The target is a PX domain-containing protein from Gnathostomata.

Target sequence: MFPNNLDIEEFITIRVQDPRLQNEGTWTSYVDYKIFLHTNSKAFTAKTSCVRRRYREFAWLRKKLQKNAGLVPVPTLPGKLPFLVGSNEDFIERRRQGLQQFLEQTVQNMVLLSDSQLHLFLQSQLTLTEIEACVQGRRPYTAAEAILNYAMSNQGWAQEEIPSS

Starting minibinder: MNIEKLQEDMKKMVEYYGEKLLGIDASEFVKLDTDSEEFYKSLKEIRKKVLEKDVSTIVDDDEYLAHQHMLKVLNILIKNYEKKNK

Predicted complex (target, then binder):
């Protein structure tokens, strides 16, 4: 009798990267962040995805996860900065790091990973309102269909190089 | 540098961010004539509140950017008024 050692170890690589200052020089300026995801996990509809999200969209996601998680603790978002903030770049970089930690911890929790709003946030171009409508059954497509449609369009994938870390 | 645009931007920023970031009511400020002494005095009061804001309490990066942009515009507008009227 021989042991079977042919199984491939699951991995989930998720990165928050490439902060961009949009509408620079105006009072309407904001930052968005690229979320890169590469995985062999069967929990995810697409094996690679790239979407851009703002901080307040992450705040929406955390609120939705907490509502659905019951007693399961949801990772924290970067909060108040208890130390000196020097420049916009320093503020944004510290925000980026905290957002990456939030997503890394979130995808390691199997209860949180079951939430279809998380998957639409990570792997689709849907707005937050469209995500809500999709999970409530108010759209003519499923979450998996929305994710596959975005992946097949190559919009997120065509703009992405694979991170080397 | 377009002073009239910066004056209008300041009104919009106070209208949108004034309550949630600074705890001020924008309703009278947005109605002021931008050439008036009342507008100038309001800019100085608003700058005082912006300077008093503890930036470490700001969580949203949009609000952080707005706080810094407000201060820059306030300094320009206040300096412009004082130069023309002194």
């Amino acid at each position: 009798m021989f042991p079977n050692n042919l199984d491939i170890e699951e991995f989930i690589t998720i990165r928050v990267q490439d902060p961009r200052l949009q509408n620079e020089g105006t009072w309407t300026s904001y930052v968005d962040y690229k979320i890169f995801l590469h995985t062999n996990s069967k929990a995810f509809t697409a094996k690679t995805s790239c979407v851009r999200r703002r901080y307040r969209e992450f705040a929406w996601l955390r609120k939705k996860l907490q509502k659905n998680a019951g007693l399961v603790p949801v990772p924290t978002l970067p909060g108040k900065l208890p130390f000196l903030v020097g420049s916009n770049e320093d503020f944004i970089e510290r925000r980026r790091q905290g957002l990456q930690q939030f997503l890394e911890q979130t995808v390691q929790n199997m209860v949180l990973l079951s939430d279809s709003q998380l998957h639409l946030f990570l792997q689709s171009q849907l707005t937050l309102t469209e995500i809500e409508a999709c999970v409530q059954g108010r759209r003519p497509y499923t979450a998996a269909e929305a994710i596959l449609n975005y992946a097949m369009s190559n919009q997120g994938w065509a703009q992405e190089e694979i991170p080397s870390s | 540098m377009n002073i009239e645009k910066l004056q209008e931007d300041m009104k919009k920023m106070v209208e949108y961010y004034g309550e949630k970031l600074l705890g001020i009511d924008a309703s009278e400020f947005v109605k002021l004539d931008t050439d008036s002494e009342e507008f100038y005095k309001s800019l100085k009061e608003i700058r005082k509140k912006v300077l008093e804001k503890d930036v470490s309490t700001i969580v949203d990066d949009d609000e952080y950017l707005a706080h810094q942009h407000m201060l820059k515009v306030l300094n320009i507008l206040i300096k412009n008024y004082e130069k023309k009227n002194k």

Every structure and outcome here is a computed view of the interface, and none comes from a laboratory measurement.

## Mutant 1

Q: What does Leu65→Phe do in the binder's third helix?

A: It is computed to be favorable. Leucine rests against target Leu21 and Tyr30; phenylalanine keeps Leu21, leaves Tyr30 and reaches Ser29, Val31, Asn88 and Ile92. The larger ring probably fills this partly hydrophobic patch better. Nearby, binder Asp61 takes over a salt bridge to target Arg54 from Asp62. This mutant becomes the working design.

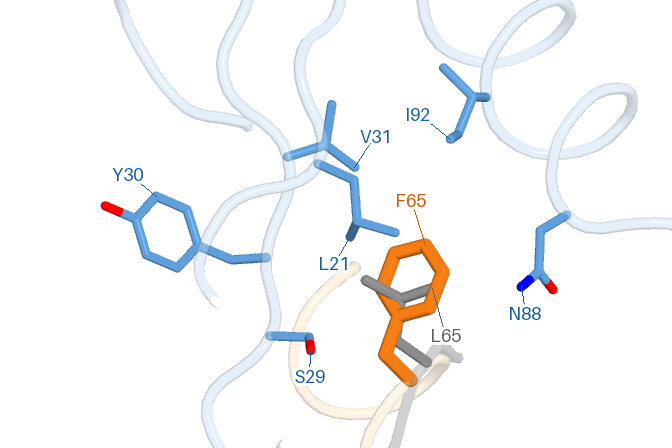
Leu65→Phe near target Leu21, Val31, Asn88 and Ile92, with the old side chain gray, the new one orange and target residues blue. The close-ups each come from a single predicted structure, whose polar contacts are dashed; the text goes by what most predictions agree on, which may be fewer bonds.

## Mutant 2

Q: How does Asp62→Glu fare, near the start of that helix?

A: It comes out ahead in the prediction and is kept. Glutamate preserves aspartate's salt bridge to target Arg56 and also packs against that arginine and Thr28. The charge is unchanged, so the extra reach is the likely benefit.

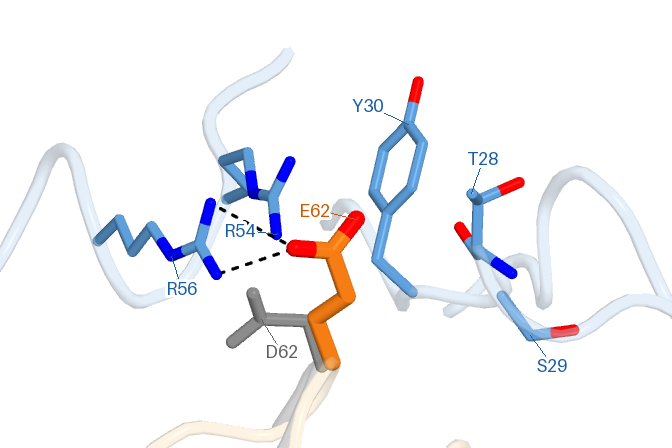
Asp62→Glu beside target Thr28, Arg54 and Arg56.

## Mutant 3

Q: What happens with Asp9→Asn/Met13→Ser/Ser56→Pro/Glu62→Ala?

A: The prediction is strongly unfavorable, with no reliable placement of the binder, so the mutant is dropped. In the working design, first-helix Asp9 and Met13 touch target Trp27, loop residue Ser56 makes a backbone hydrogen bond with target Leu81, and Glu62 pairs with target Arg56. Losing methionine's bulk or glutamate's charge could hurt, as could a proline-constrained loop, but these effects cannot be separated.

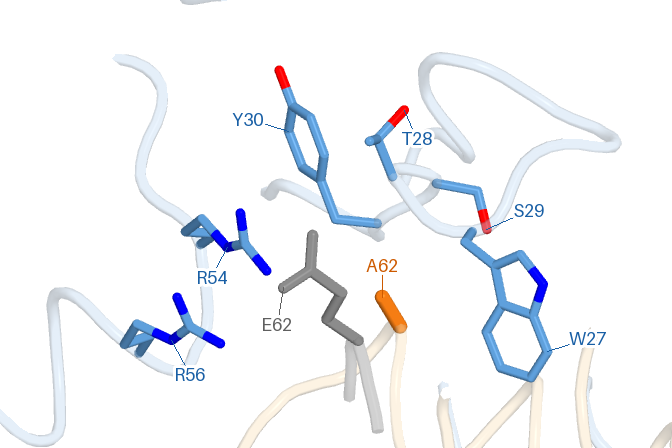
Glu62→Ala with target Thr28, Arg54 and Arg56.

## Mutant 4

Q: What about Met1→Glu/Asp33→Lys/Leu71→Lys, in two loops and the third helix?

A: This mutant falls behind in the prediction and is set aside. None of these positions touches the target consistently, before or after. Binder Gln68 loses its hydrogen bond to target Asn88, though the contacts do not show why.

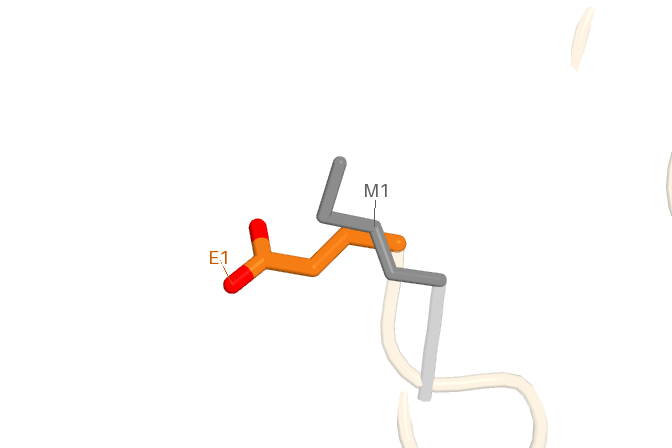
Met1→Glu, with no target residue close enough to draw.

## Mutant 5

Q: How does Thr34→Pro/Tyr64→Leu/His69→Arg compare?

A: The combination is computed to be favorable and becomes the working design. Loop position 34 stays off the interface. In the third helix, Leu64 retains tyrosine's packing on target Phe91 but cannot keep its hydrogen bond to Asn88. Arg69 touches target Trp27, where histidine also touched Thr26. Binder Glu62 gains a salt bridge to target Arg54 as Asp61 loses its own. These mixed changes do not single out a cause.

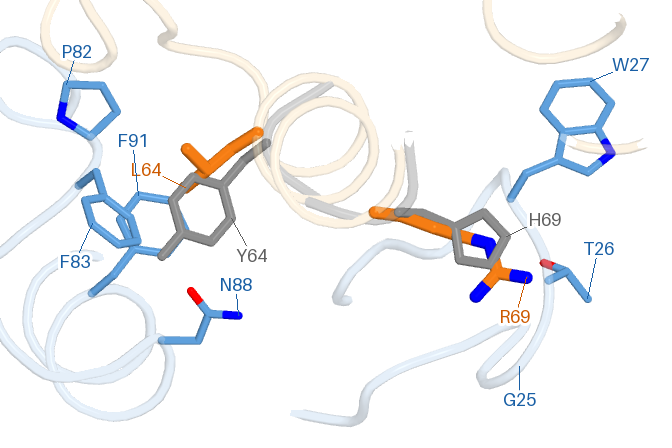
Tyr64→Leu/His69→Arg near target Thr26, Trp27, Asn88 and Phe91.

## Mutant 6

Q: What comes of Asp9→Tyr/Tyr16→Phe/Phe65→Tyr/Arg69→Met?

A: It lands far behind in the prediction, without a trustworthy binding arrangement, and is discarded. Binder positions 9, 16 and 69 all border target Trp27 in the working design, while Phe65 lies against target Leu21, Tyr30 and Val31. A hydroxyl at 65 might fit that patch poorly, or the other substitutions might disturb the tryptophan's surroundings.

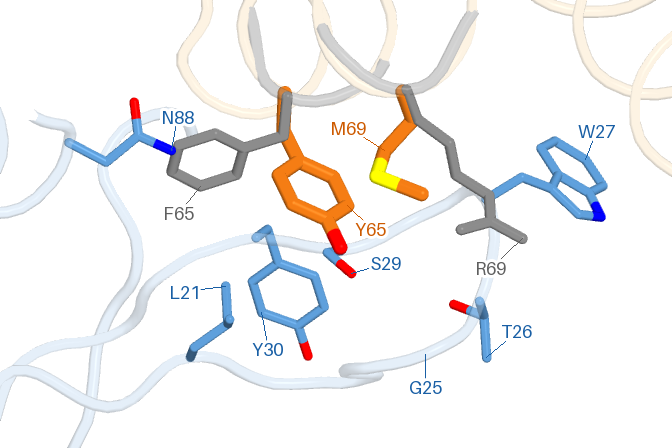
Phe65→Tyr/Arg69→Met laid onto the working design's pose, near target Leu21, Trp27, Tyr30 and Asn88.

## Mutant 7

Q: What is the effect of Tyr16→Val in the first helix?

A: It is computed to be about neutral and is not adopted. Valine packs against target Trp27 as tyrosine did, suggesting that this contact does not require an aromatic ring.

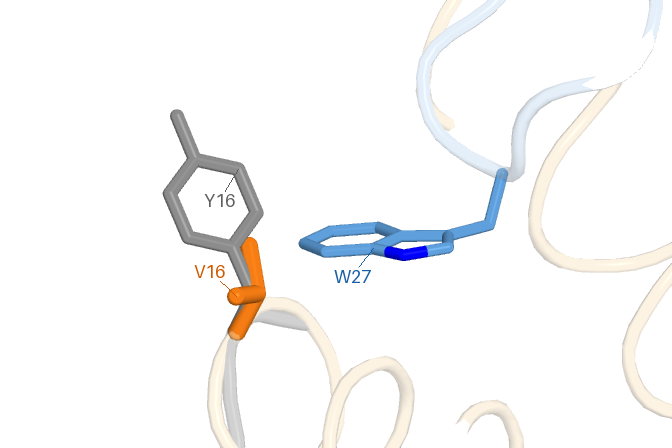
Tyr16→Val beside target Trp27.

## Mutant 8

Q: And Gln68→Thr, in the third helix?

A: The computed effect is unfavorable, so glutamine stays. It hydrogen-bonds to target Asn88, whereas threonine makes no lasting contact. Threonine is polar too, but is probably too short to span the gap.

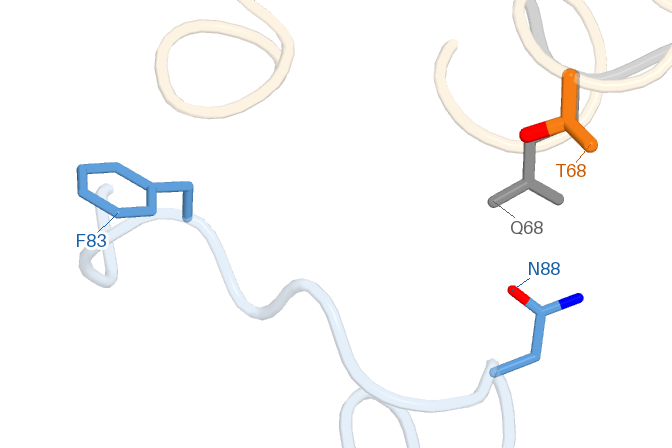
Gln68→Thr near target Phe83 and Asn88.

## Mutant 9

Q: Where does Met13→Glu/Ile58→Met/Val59→Asn/Glu62→Gln rank?

A: It comes out far behind in the prediction and is dropped. Glu13 still touches target Trp27, but puts a charge against the ring, and binder Lys12 loses contact there. In the loop before the third helix, position 58 remains off the interface. Asn59 keeps the backbone hydrogen bond to target Arg95 but loses valine's packing on Tyr55 and Gly79. Neutral Gln62 replaces salt bridges to target Arg54 and Arg56 with a hydrogen bond to Arg54. The lost packing and charge pairing may both contribute.

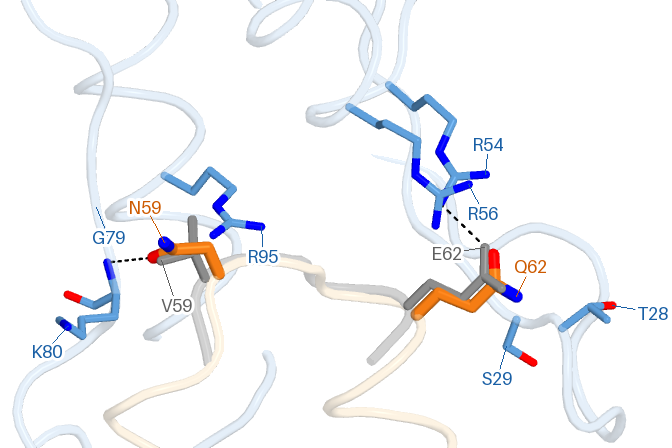
Val59→Asn/Glu62→Gln near target Arg54, Arg56, Gly79 and Arg95.

## Mutant 10

Q: What does Lys12→His do in the first helix?

A: The prediction is essentially unchanged, and lysine is retained. Both side chains lie against target Trp27, so a compact ring seems to serve about as well as lysine's flexible chain.

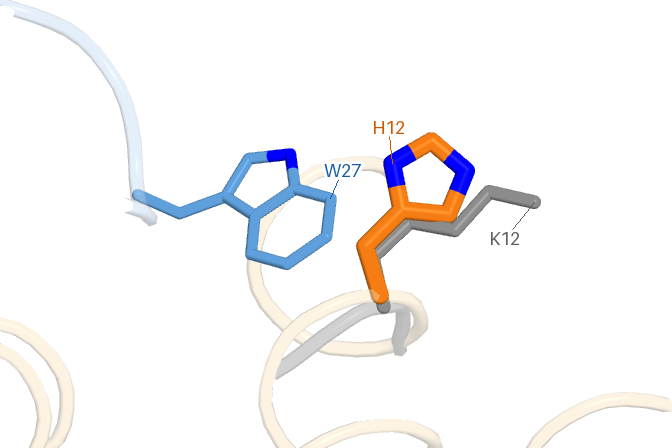
Lys12→His beside target Trp27.

## Mutant 11

Q: What follows from Glu62→Asp/Leu64→Tyr/Phe65→Leu?

A: This return to three starting residues is computed to be highly unfavorable and is not kept. No dependable pose emerges. It shortens the acid that paired with target Arg54 and Arg56, enlarges the residue on Phe91 and removes the ring beside Leu21 and Val31. The result agrees with the individual gains from binder Phe65 and Glu62.

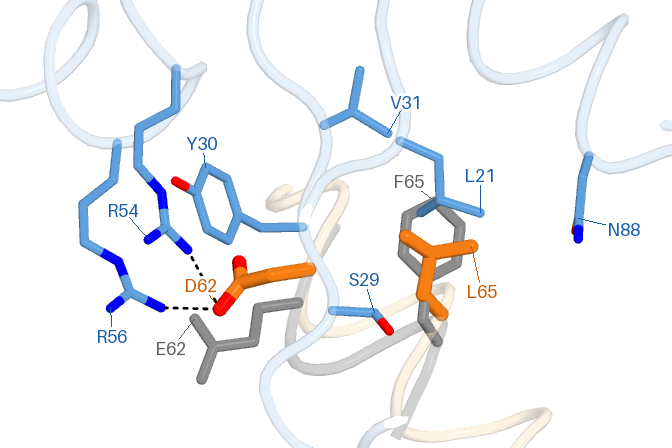
Glu62→Asp/Phe65→Leu near target Leu21, Val31, Arg54 and Arg56.

## Mutant 12

Q: How does Asp9→Asn/Tyr16→Val/Phe39→Tyr/Ser42→Lys perform?

A: It comes out ahead in the prediction and becomes the working design. Asn9 packs against target Trp27, which aspartate only grazed, and Val16 maintains its contact there. Second-helix positions 39 and 42 stay clear of the target. Binder Tyr17 and Glu62 gain hydrogen bonds to target Thr28, and binder Arg69 gains one to the backbone of target Thr26. A closer fit to this target loop may explain the gain. Val16 alone was neutral, and no single substitution can be credited.

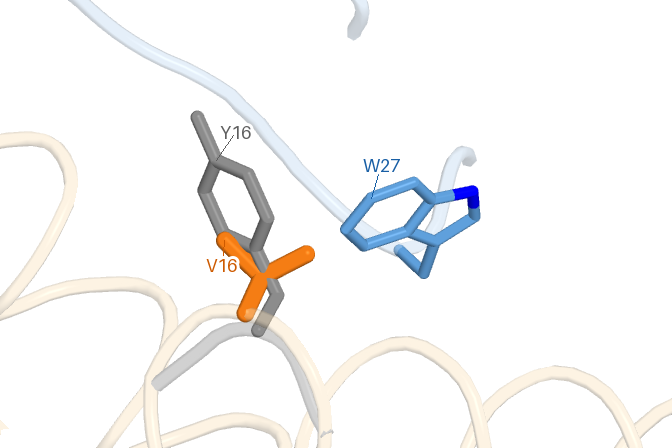
Tyr16→Val with target Trp27.

## Mutant 13

Q: What about Lys12→Tyr?

A: The computed outcome is sharply unfavorable, and lysine stays. Tyrosine packs on target Trp27 and adds a hydrogen bond to it. However, binder Val16 and Tyr17 both lose Trp27, and Tyr17 loses its bond to target Thr28. Since the smaller histidine was tolerated, tyrosine's bulk may shift the tryptophan away from its other partners.

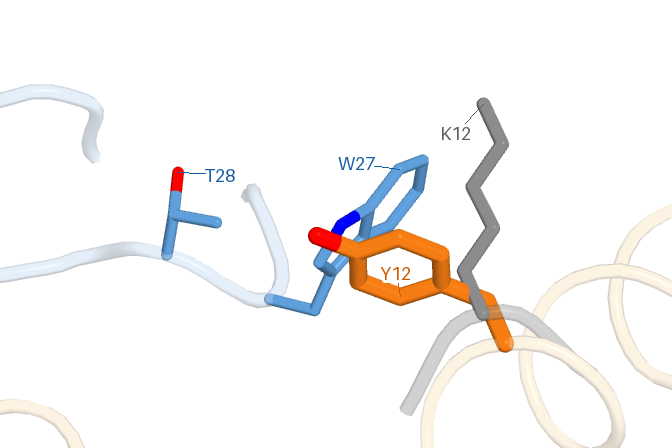
Lys12→Tyr near target Trp27 and Thr28.

## Mutant 14

Q: What results from Met13→Tyr/Leu64→His/Arg69→His?

A: The mutant trails far behind in the prediction, lacks a credible pose and is discarded. Tyr13 might crowd target Trp27, and His64 offers target Phe91 a more polar partner than leucine. His69 may not reproduce arginine's hydrogen bonds to target Ser29 and the backbone of Thr26 and Trp27. Which matters most is unresolved.

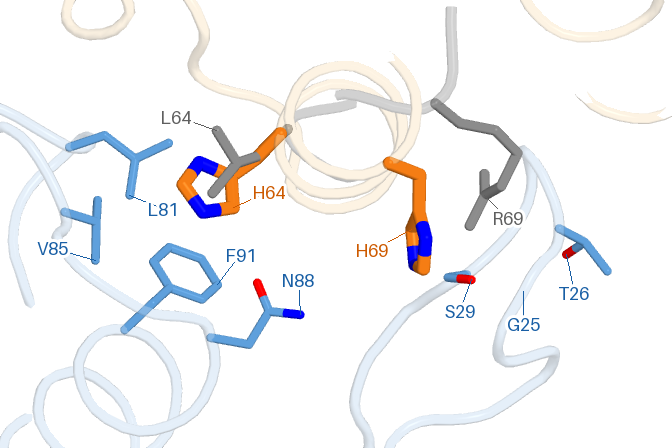
Leu64→His/Arg69→His near target Thr26, Ser29, Asn88 and Phe91.

## Mutant 15

Q: How does Val16→Phe/Leu64→Tyr/Phe65→Leu fare?

A: It is computed to be strongly unfavorable and is not adopted. Phe16 still meets target Trp27, and Tyr64 touches Asn88 as well as Phe91. Leu65 gains target Ser29 but loses Val31, while binder Gln68 loses its hydrogen bond to target Asn88. Both losses fit earlier results, although no substitution is isolated here.

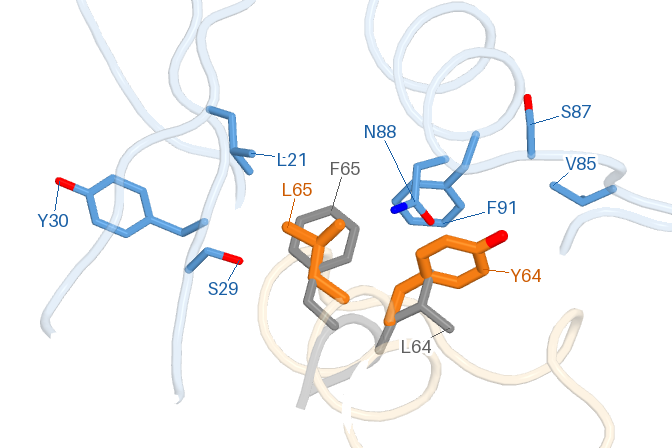
Leu64→Tyr/Phe65→Leu near target Leu21, Ser29, Asn88 and Phe91.

## The best design

Mutant 12 is the best overall, far ahead of the start in the prediction and with a confidently modelled interface. It carries the substitutions of mutants 1, 2, 5 and 12.

Final sequence: MNIEKLQENMKKMVEVYGEKLLGIDASEFVKLDPDSEEYYKKLKEIRKKVLEKDVSTIVDDEELFAHQRMLKVLNILIKNYEKKNK

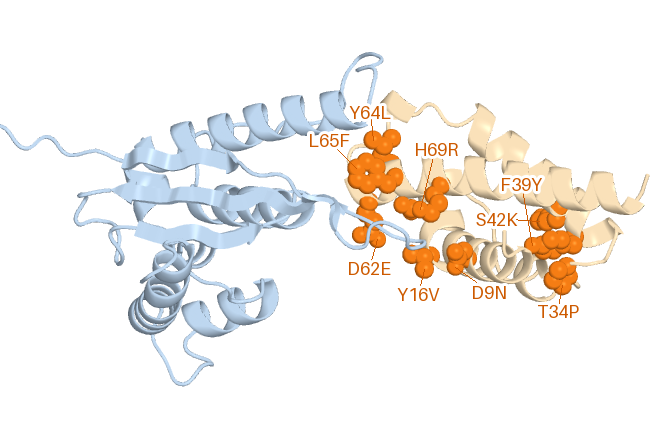
The final complex, with the target pale blue, the binder pale orange and side chains that differ from the start as orange spheres.

## What this target wants

The clearest evidence concerns the binder's third helix. The predictions favor phenylalanine over leucine at 65, against target Leu21, Tyr30 and Val31; glutamate over aspartate at 62, facing target Arg54 and Arg56; and glutamine over threonine at 68, reaching target Asn88.

Binder Leu64 on target Phe91 and binder Arg69 along target Thr26 to Ser29 are supported only in combination. Binder Val59 supplies hydrophobic packing on target Tyr55, while the acidic Asp60 and Asp61 meet target Arg56 and the backbone of Val31, respectively.

In the first helix, the predictions favor surrounding target Trp27 with Asn9, Lys12, Met13, Val16 and Tyr17, with some latitude at 12 and 16. They argue against tyrosine at 12 and against shortening 62, 65 or 68. Replacing Met13 or removing the charge at 62 also looks risky, though each was tried only alongside other substitutions.